The nanobody covers a largely helical patch, edged by loops, on its target, a DUF6514 family protein from Oscillospiraceae.

Target sequence: MRKRFIARASCCGRLVRYYLLVNAASGGSRMYGILIEGGGSQEKIPAITPSRRRIQSLLEQLVQGCVTPVTVRDVVEDWLLM

Starting nanobody: QVQLVESGGGLVQPGGSLRLSCAASGFTISDASMYWVRQAPGKGPEWLSHMSAKGGSTKYTDSVKGRFTISRDNAKNTLYLQMNSLKPDDTAVYYCVALVYYDDPRFYWGQGTQVTVSS

The two are predicted to dock like this:
């Protein structure tokens, strides 16, 4: 699993960092995830979608909205259930 | 077209209360995940509260838990935020946000309503 830094944002006076997680193909499929760090906490969601387009769109929206480690799992779960 | 219009903001003294409304159009509010997000001057957005779609389960960040209550009226297609025991630190623009599915899930933001807590 590789970690790629995507963006940094100032959220409520705190620095938040956003990373793309790239999982090596298990069974031939690549899966993308995210890692968000900030405020002394982090949240890692290692396997969200095999679609590069969808994960990029999700990450852009998370960065734009300053979604933090405390909230991101709920947001991603809602995003997946849609 | 998806539209979210917030209202109910204003000036209130510390310890006071306000109720924010978010009128939704272009989608059925019970089919979307709904959020309240605030942005204080010079700061990034803070995601305060969440109401999941169909089941209506709710979550709050620690800074507002016990003071703020998210609710919805499906007949009016409207989301609410009841804010009690307001503090100067609650001063911000408050946004209604919806996660709505058409082709892909997307976040839609309202224009925001200003809340100012000052003596």
């Amino acid at each position: 699993m590789r970690k790629r830094f995507i963006a940094r944002a100032s959220c409520c006076g705190r620095l938040v960092r956003y990373y793309l997680l790239v999982n090596a193909a298990s069974g031939g499929s690549r899966m993308y995830g995210i890692l968000i760090e900030g405020g002394g906490s982090q949240e890692k969601i290692p396997a969200i979608t095999p679609s590069r387009r969808r994960i990029q769109s999700l990450l852009e929206q998370l960065v734009q909205g300053c979604v933090t480690p405390v909230t991101v799992r709920d947001v991603v779960e809602d995003w997946l259930l849609m | 077209q998806v539209q979210l219009v917030e209202s109910g903001g204003g000036l209130v003294q510390p310890g006071g209360s306000l109720r924010l409304s978010c009128a939704a159009s272009g989608f059925t509010i019970s089919d979307a995940s709904m959020y309240w997000v605030r942005q204080a001057p010079g700061k990034g957005p803070e995601w305060l509260s969440h109401m999941s779609a169909k089941g209506g389960s709710t979550k709050y960040t620690d800074s507002v838990k016990g003071r703020f209550t998210i609710s919805r009226d499906n007949a009016k297609n409207t989301l609410y935020l009841q804010m009690n025991s307001l503090k100067p630190d609650d001063t911000a623009v408050y946004y209604c946000v919806a996660l709505v599915y058409y082709d892909d899930p997307r976040f839609y933001w309202g224009q925001g309503t200003q809340v100012t807590v000052s003596s």

Structures and binding changes alike come from a model's predictions, not from measurements. Numbering runs sequentially along each chain. Swapped residues belong to the nanobody, and the residues they touch to the target. The baseline is the best design so far.

## Positions 35, 99, 104 and 107

What do Y35L, L99M, D104I and F107Y do together? Tyr35 in CDR1 touches Val75 and Asp78. In CDR3, Leu99 meets Asp78, Trp79 and Met82, Asp104 pairs with Arg53, and Phe107 contacts Gln61 and Val75.

The set is predicted to diminish binding. No reliable pose emerges, and no single swap can be blamed.

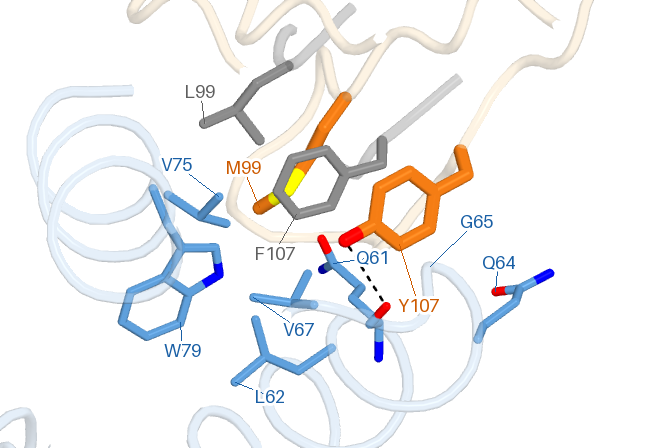
F107Y and L99M near Gln61, Val75 and Trp79, with old side chains gray, new ones orange and target residues blue. In every panel, a dashed line is a polar contact in that particular model; the description keeps to bonds found in a majority of the models.

## Positions 31, 33, 101 and 105

How do D31S, S33D, Y101E and P105L fare? In CDR1, Asp31 grazes Met82 and Ser33 hydrogen-bonds to Asp78. In CDR3, Tyr101 touches Met82, and Pro105 both Trp79 and Met82.

They are predicted to be deleterious, leaving the placement uncertain. Asp33 may repel the target's Asp78.

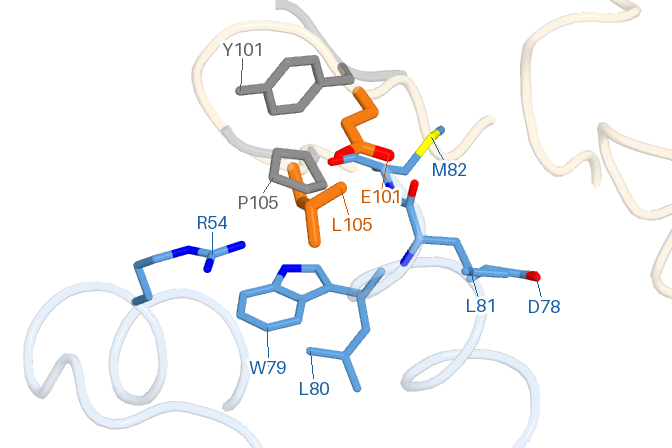
P105L and Y101E near Trp79 and Met82, overlaid on the baseline pose.

## Positions 31, 33, 106 and 107

What about D31V, S33N, R106H and F107L? Asp31 skims Met82, Ser33 bonds to Asp78, and CDR3's Arg106 and Phe107 lean on Gln61, with Phe107 also reaching Val75.

This combination is predicted to diminish binding. Without a dependable pose, the cause stays open.

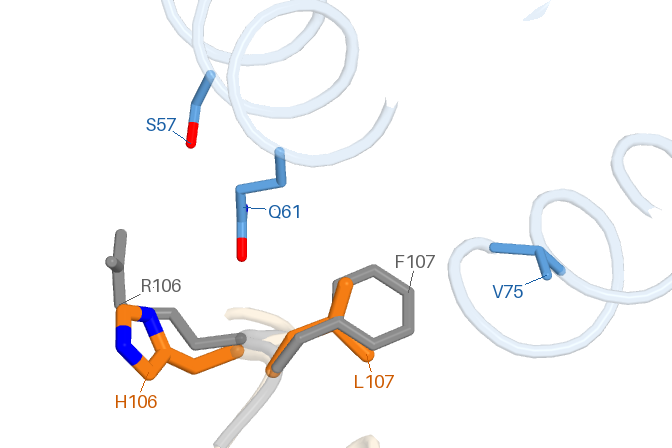
F107L and R106H near Gln61 and Val75, overlaid on the baseline pose.

## Position 104

What happens when D104G removes the side chain that forms a salt bridge with the target's Arg53?

The swap is predicted to be neutral, and the baseline stands. Gly104 makes no lasting contact, so the bridge probably contributes little.

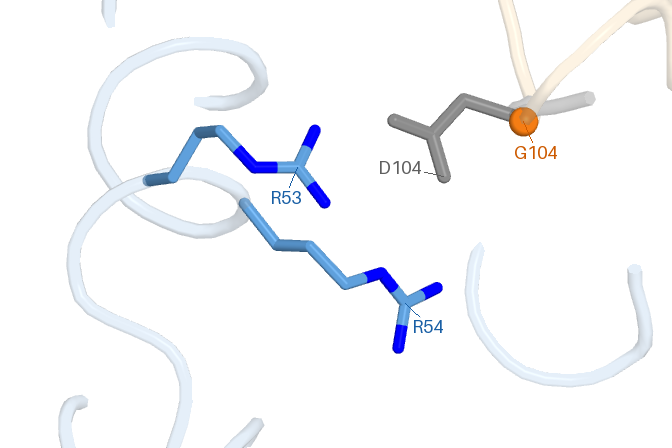
D104G near Arg53 and Arg54.

## Positions 101 and 105

How does Y101E pair with P105I? Both old residues touch Met82, and Pro105 also meets Trp79.

The pair is predicted to boost binding and joins the baseline. Both keep those contacts, and the backbone of Ile105 hydrogen-bonds to Gln61. Replacing proline frees a backbone NH while keeping a hydrophobic side chain, which may help, though neither swap is tested alone.

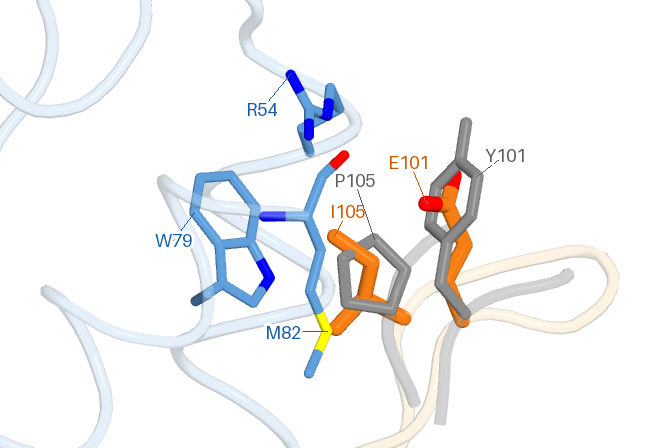
P105I and Y101E near Arg54, Trp79 and Met82.

## Positions 33 and 35

What do S33N and Y35M do in CDR1, where Ser33 bonds to Asp78 and Tyr35 rests on Val75?

They are predicted to be strongly deleterious, and no credible pose forms. Asparagine may fit less well than the smaller serine, but methionine could also be responsible.

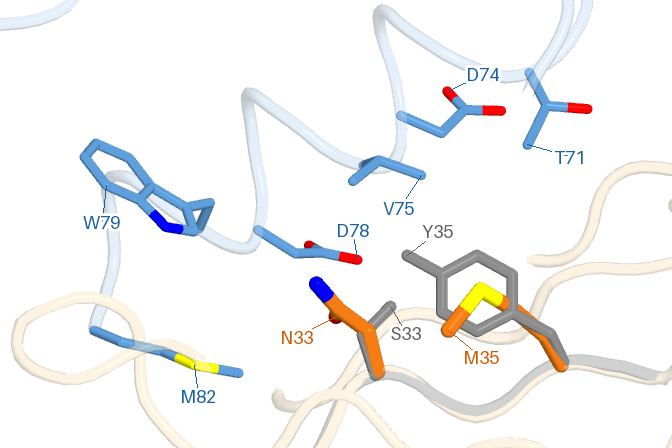
Y35M and S33N near Val75 and Asp78, overlaid on the baseline pose.

## Positions 30, 50, 52 and 55

What follows from S30E in CDR1 with H50M, S52H and G55S in CDR2? Ser30 and Gly55 lack steady contacts, His50 touches Asp74 and bonds to Asp78, and Ser52 brushes Asp78.

The set is predicted to be beneficial, and all four are kept. Met50 retains only the Asp74 contact, but His52 hydrogen-bonds to both aspartates and touches Glu77. The nanobody's Ala53 adds a backbone bond to Asp78, while its Lys59 and Leu99 lose some packing. Extra donors facing this acidic helix plausibly explain the gain, though no swap is isolated.

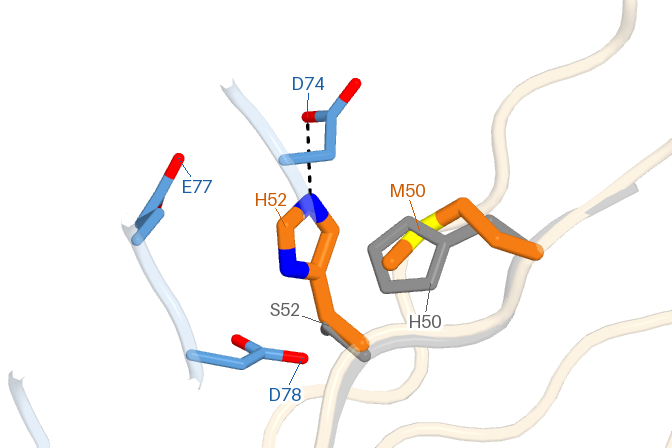
S52H and H50M near Asp74, Glu77 and Asp78.

## Position 35

What does Y35Q do to a position whose ring lies against Val75?

It is predicted to boost binding and enters the baseline. Gln35 hardly reaches Val75, but contacts change elsewhere in the nanobody. Pro45 gains a backbone bond with Cys12, Lys59 bonds to the backbone of Val70, and Trp47 trades Gly65 and Val67 for Val70. Glutamine may let the framework settle more favorably.

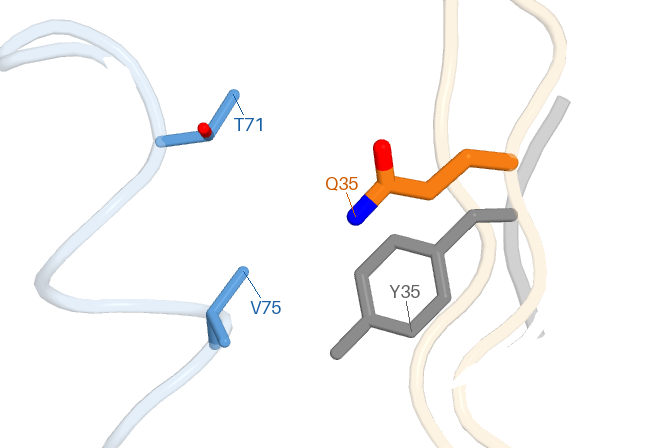
Y35Q near Thr71 and Val75.

## Positions 31, 32, 33 and 107

How do D31E, A32G, S33R and F107V fare? Asp31 and Ala32 graze Met82, Ser33 bonds to Asp78, and Phe107 now covers Gln61, Gly65, Val67 and Val75.

Together they are predicted to diminish binding sharply, with no trustworthy pose. Arginine could crowd Asp78 despite its complementary charge, and valine could leave a gap.

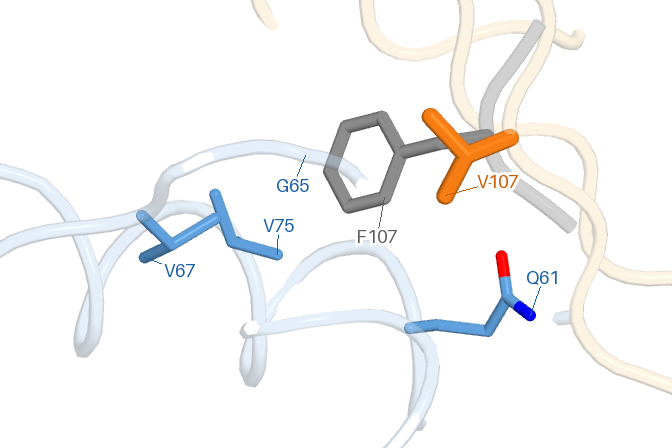
F107V near Gln61, Gly65, Val67 and Val75, overlaid on the baseline pose.

## Position 107

What does F107N do by itself, replacing the ring that spans Gln61, Gly65, Val67 and Val75?

This swap is predicted to be highly deleterious, and the model finds no convincing placement. A small polar amide probably cannot cover this largely nonpolar patch.

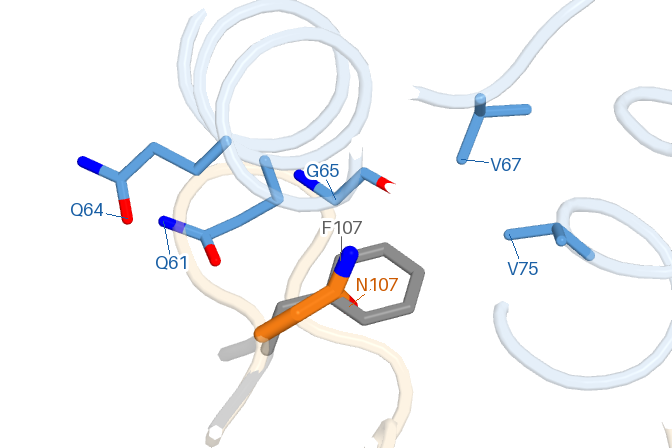
F107N near Gln61, Val67 and Val75, overlaid on the baseline pose.

## Positions 105 and 107

What if I105Y accompanies F107I? Ile105 rests on Trp79 and Met82, and Phe107 on the patch around Val67 and Val75.

The pair is predicted to greatly diminish binding, and the pose is unresolved. Isoleucine is hydrophobic but may lack the ring's breadth, while tyrosine may be too bulky at 105.

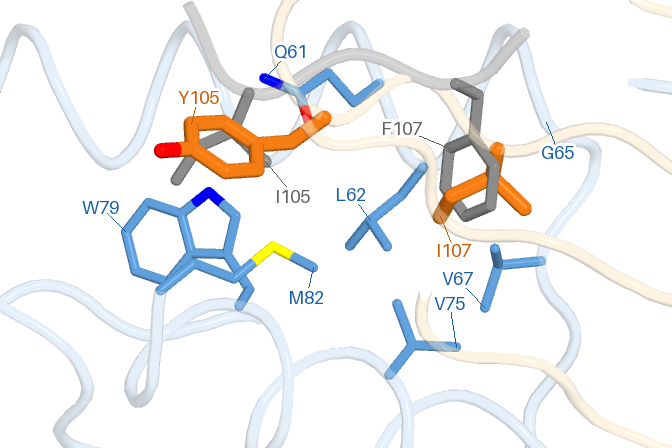
F107I and I105Y near Val67, Val75, Trp79 and Met82.

## Position 105

What comes of I105L, which exchanges the residue touching Trp79 and Met82 for its isomer?

It is predicted to be strongly deleterious. Leu105 keeps both partners, yet the nanobody loses Pro45's bond with Cys12, Glu101's contact with Met82 and Phe107's with Gly65. Isoleucine's branching next to the backbone may help position the loop.

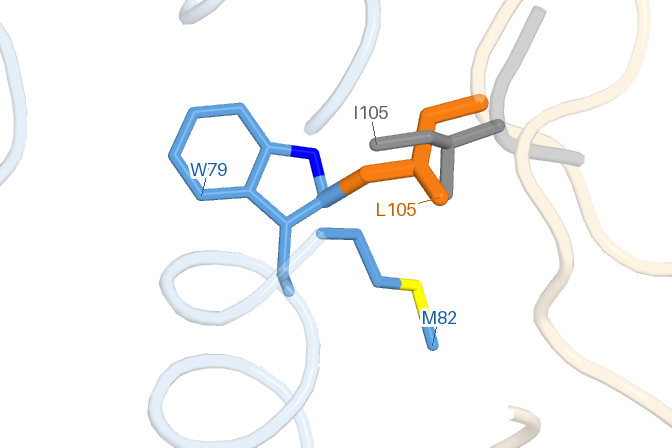
I105L near Trp79 and Met82.

## Positions 35, 52, 99 and 105

What happens when Q35Y, H52S and I105P restore starting residues alongside L99M? Gln35 skims Val75, His52 bonds to Asp74 and Asp78, and Leu99 and Ile105 share Trp79 and Met82.

The set is predicted to diminish binding severely. The pose moves, and although Met99 adds Val75 and Asp78, Ser52 loses histidine's bonds and Pro105 loses Met82. The nanobody's bonds to Cys12 and Val70 also vanish. Undoing earlier gains is the likely cause.

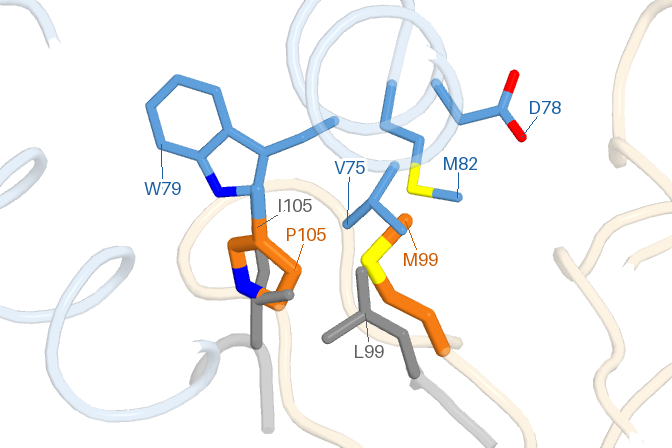
L99M and I105P near Val75, Asp78, Trp79 and Met82.

## Positions 33 and 107

How do S33L and F107V combine, given Ser33's bond to Asp78 and Phe107's packing from Gln61 to Val75?

They are predicted to be very deleterious, yielding no reliable pose. Leucine's side chain cannot hydrogen-bond and valine covers less surface, so either could be responsible.

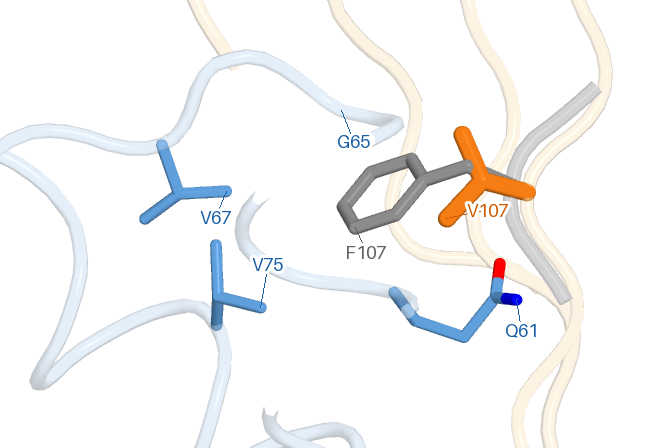
F107V near Gln61, Val67 and Val75, overlaid on the baseline pose.

## Position 106

What does R106W do where arginine lies against Gln61?

It is predicted to diminish binding substantially. Trp106 touches both Gln61 and Gln64, and the backbone bond from neighboring Phe107 switches from Gln61 to Gln64. The rigid ring may displace the loop, and losing a positive charge near the target's Glu60 may also matter.

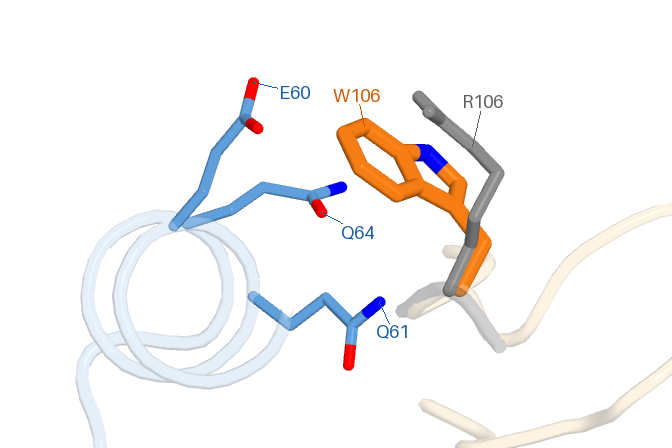
R106W near Glu60, Gln61 and Gln64.

## Positions 101 and 105

What about E101V with I105D? Both old residues contact Met82, and Ile105 also touches Trp79.

These swaps are predicted to be strongly deleterious, and the placement becomes uncertain. A carboxylate against tryptophan and methionine is a plausible culprit, though valine's share is unknown.

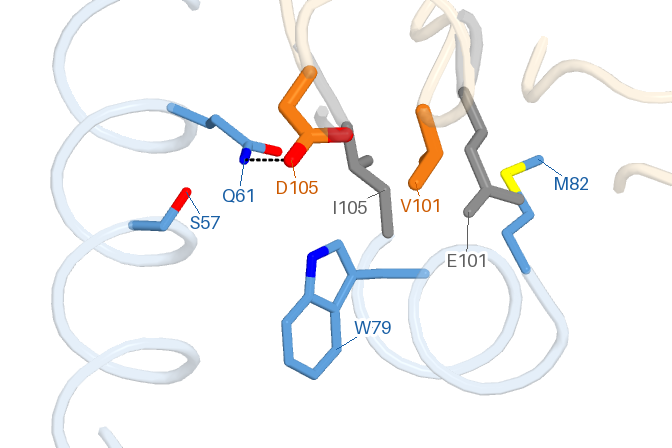
I105D and E101V near Trp79 and Met82.

## Positions 32 and 99

How do A32D and L99F fare? Ala32 brushes Met82, while Leu99 sits against Trp79 and Met82.

The pair is predicted to diminish binding. Asp32 has no steady partner. Phe99 adds Val75, and the nanobody's Lys54 and Lys59 gain packing, but its Glu101 loses Met82 and its Trp109 loses Gly65. The larger ring may unsettle neighboring contacts.

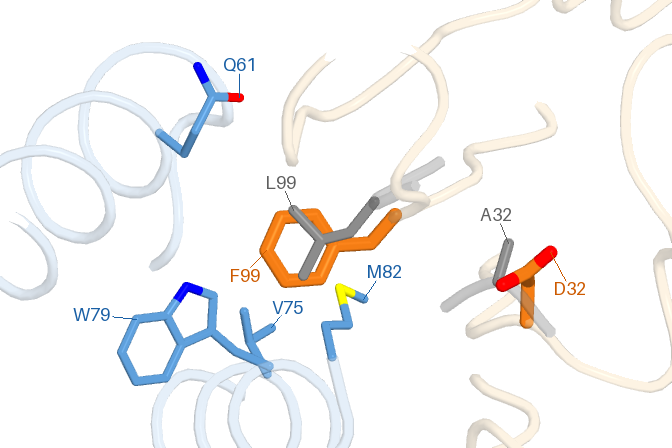
L99F and A32D near Val75, Trp79 and Met82.

## Positions 33 and 101

What do S33N and E101W do, with Ser33 bonded to Asp78 and Glu101 touching Met82?

They are predicted to be markedly deleterious. Asn33 keeps the bond, and Trp101 touches Asp78 as well as Met82, so the contacts do not explain the drop.

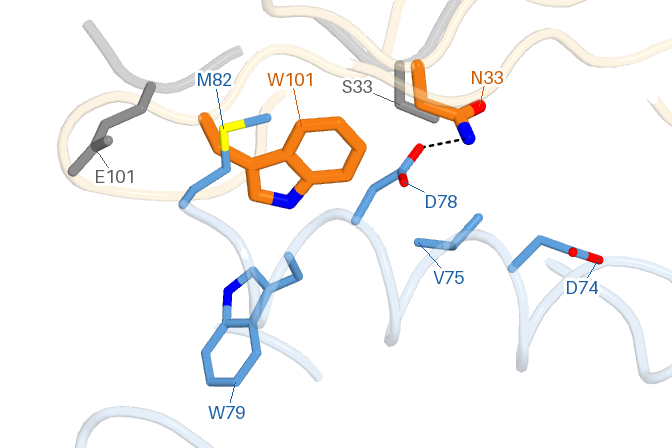
S33N and E101W near Asp78 and Met82.

## What the target favors

The best design carries S30E, Y35Q, H50M, S52H, G55S, Y101E and P105I. It is predicted to bind far better than the start, with a confidently modelled interface.

Final nanobody: QVQLVESGGGLVQPGGSLRLSCAASGFTIEDASMQWVRQAPGKGPEWLSMMHAKSGSTKYTDSVKGRFTISRDNAKNTLYLQMNSLKPDDTAVYYCVALVEYDDIRFYWGQGTQVTVSS

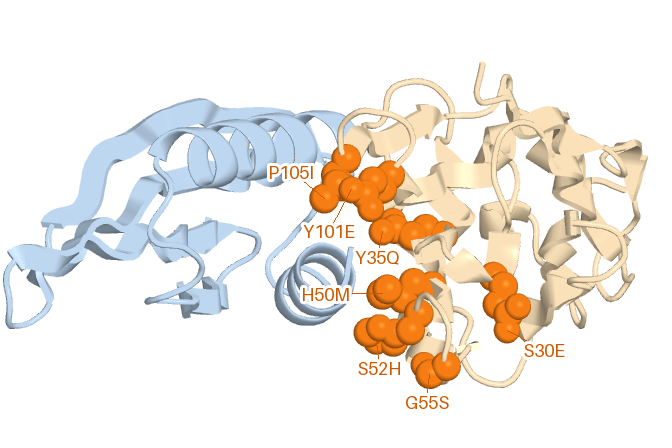
The final complex, with the target pale blue, the nanobody pale orange and changed side chains as orange spheres.

The predictions favor hydrogen-bond donors facing the target's acidic Asp74 and Asp78, supplied by the nanobody's Ser33, His52, Lys59 and Ala53 backbone. They favor hydrophobic side chains of particular shapes: Phe107 over Gly65, Val67 and Val75, and Leu99 and Ile105 against Trp79 and Met82. Gln35 is preferred to tyrosine, apparently helping the framework meet the target's Cys12 and Val70. The salt bridge from Asp104 seems dispensable.

The clearest swaps to avoid are F107N, I105L and R106W, each predicted to be very costly alone. Every variant replacing Ser33 also fares worse, though always alongside other swaps. On this surface, touching more target residues does not reliably improve predicted binding.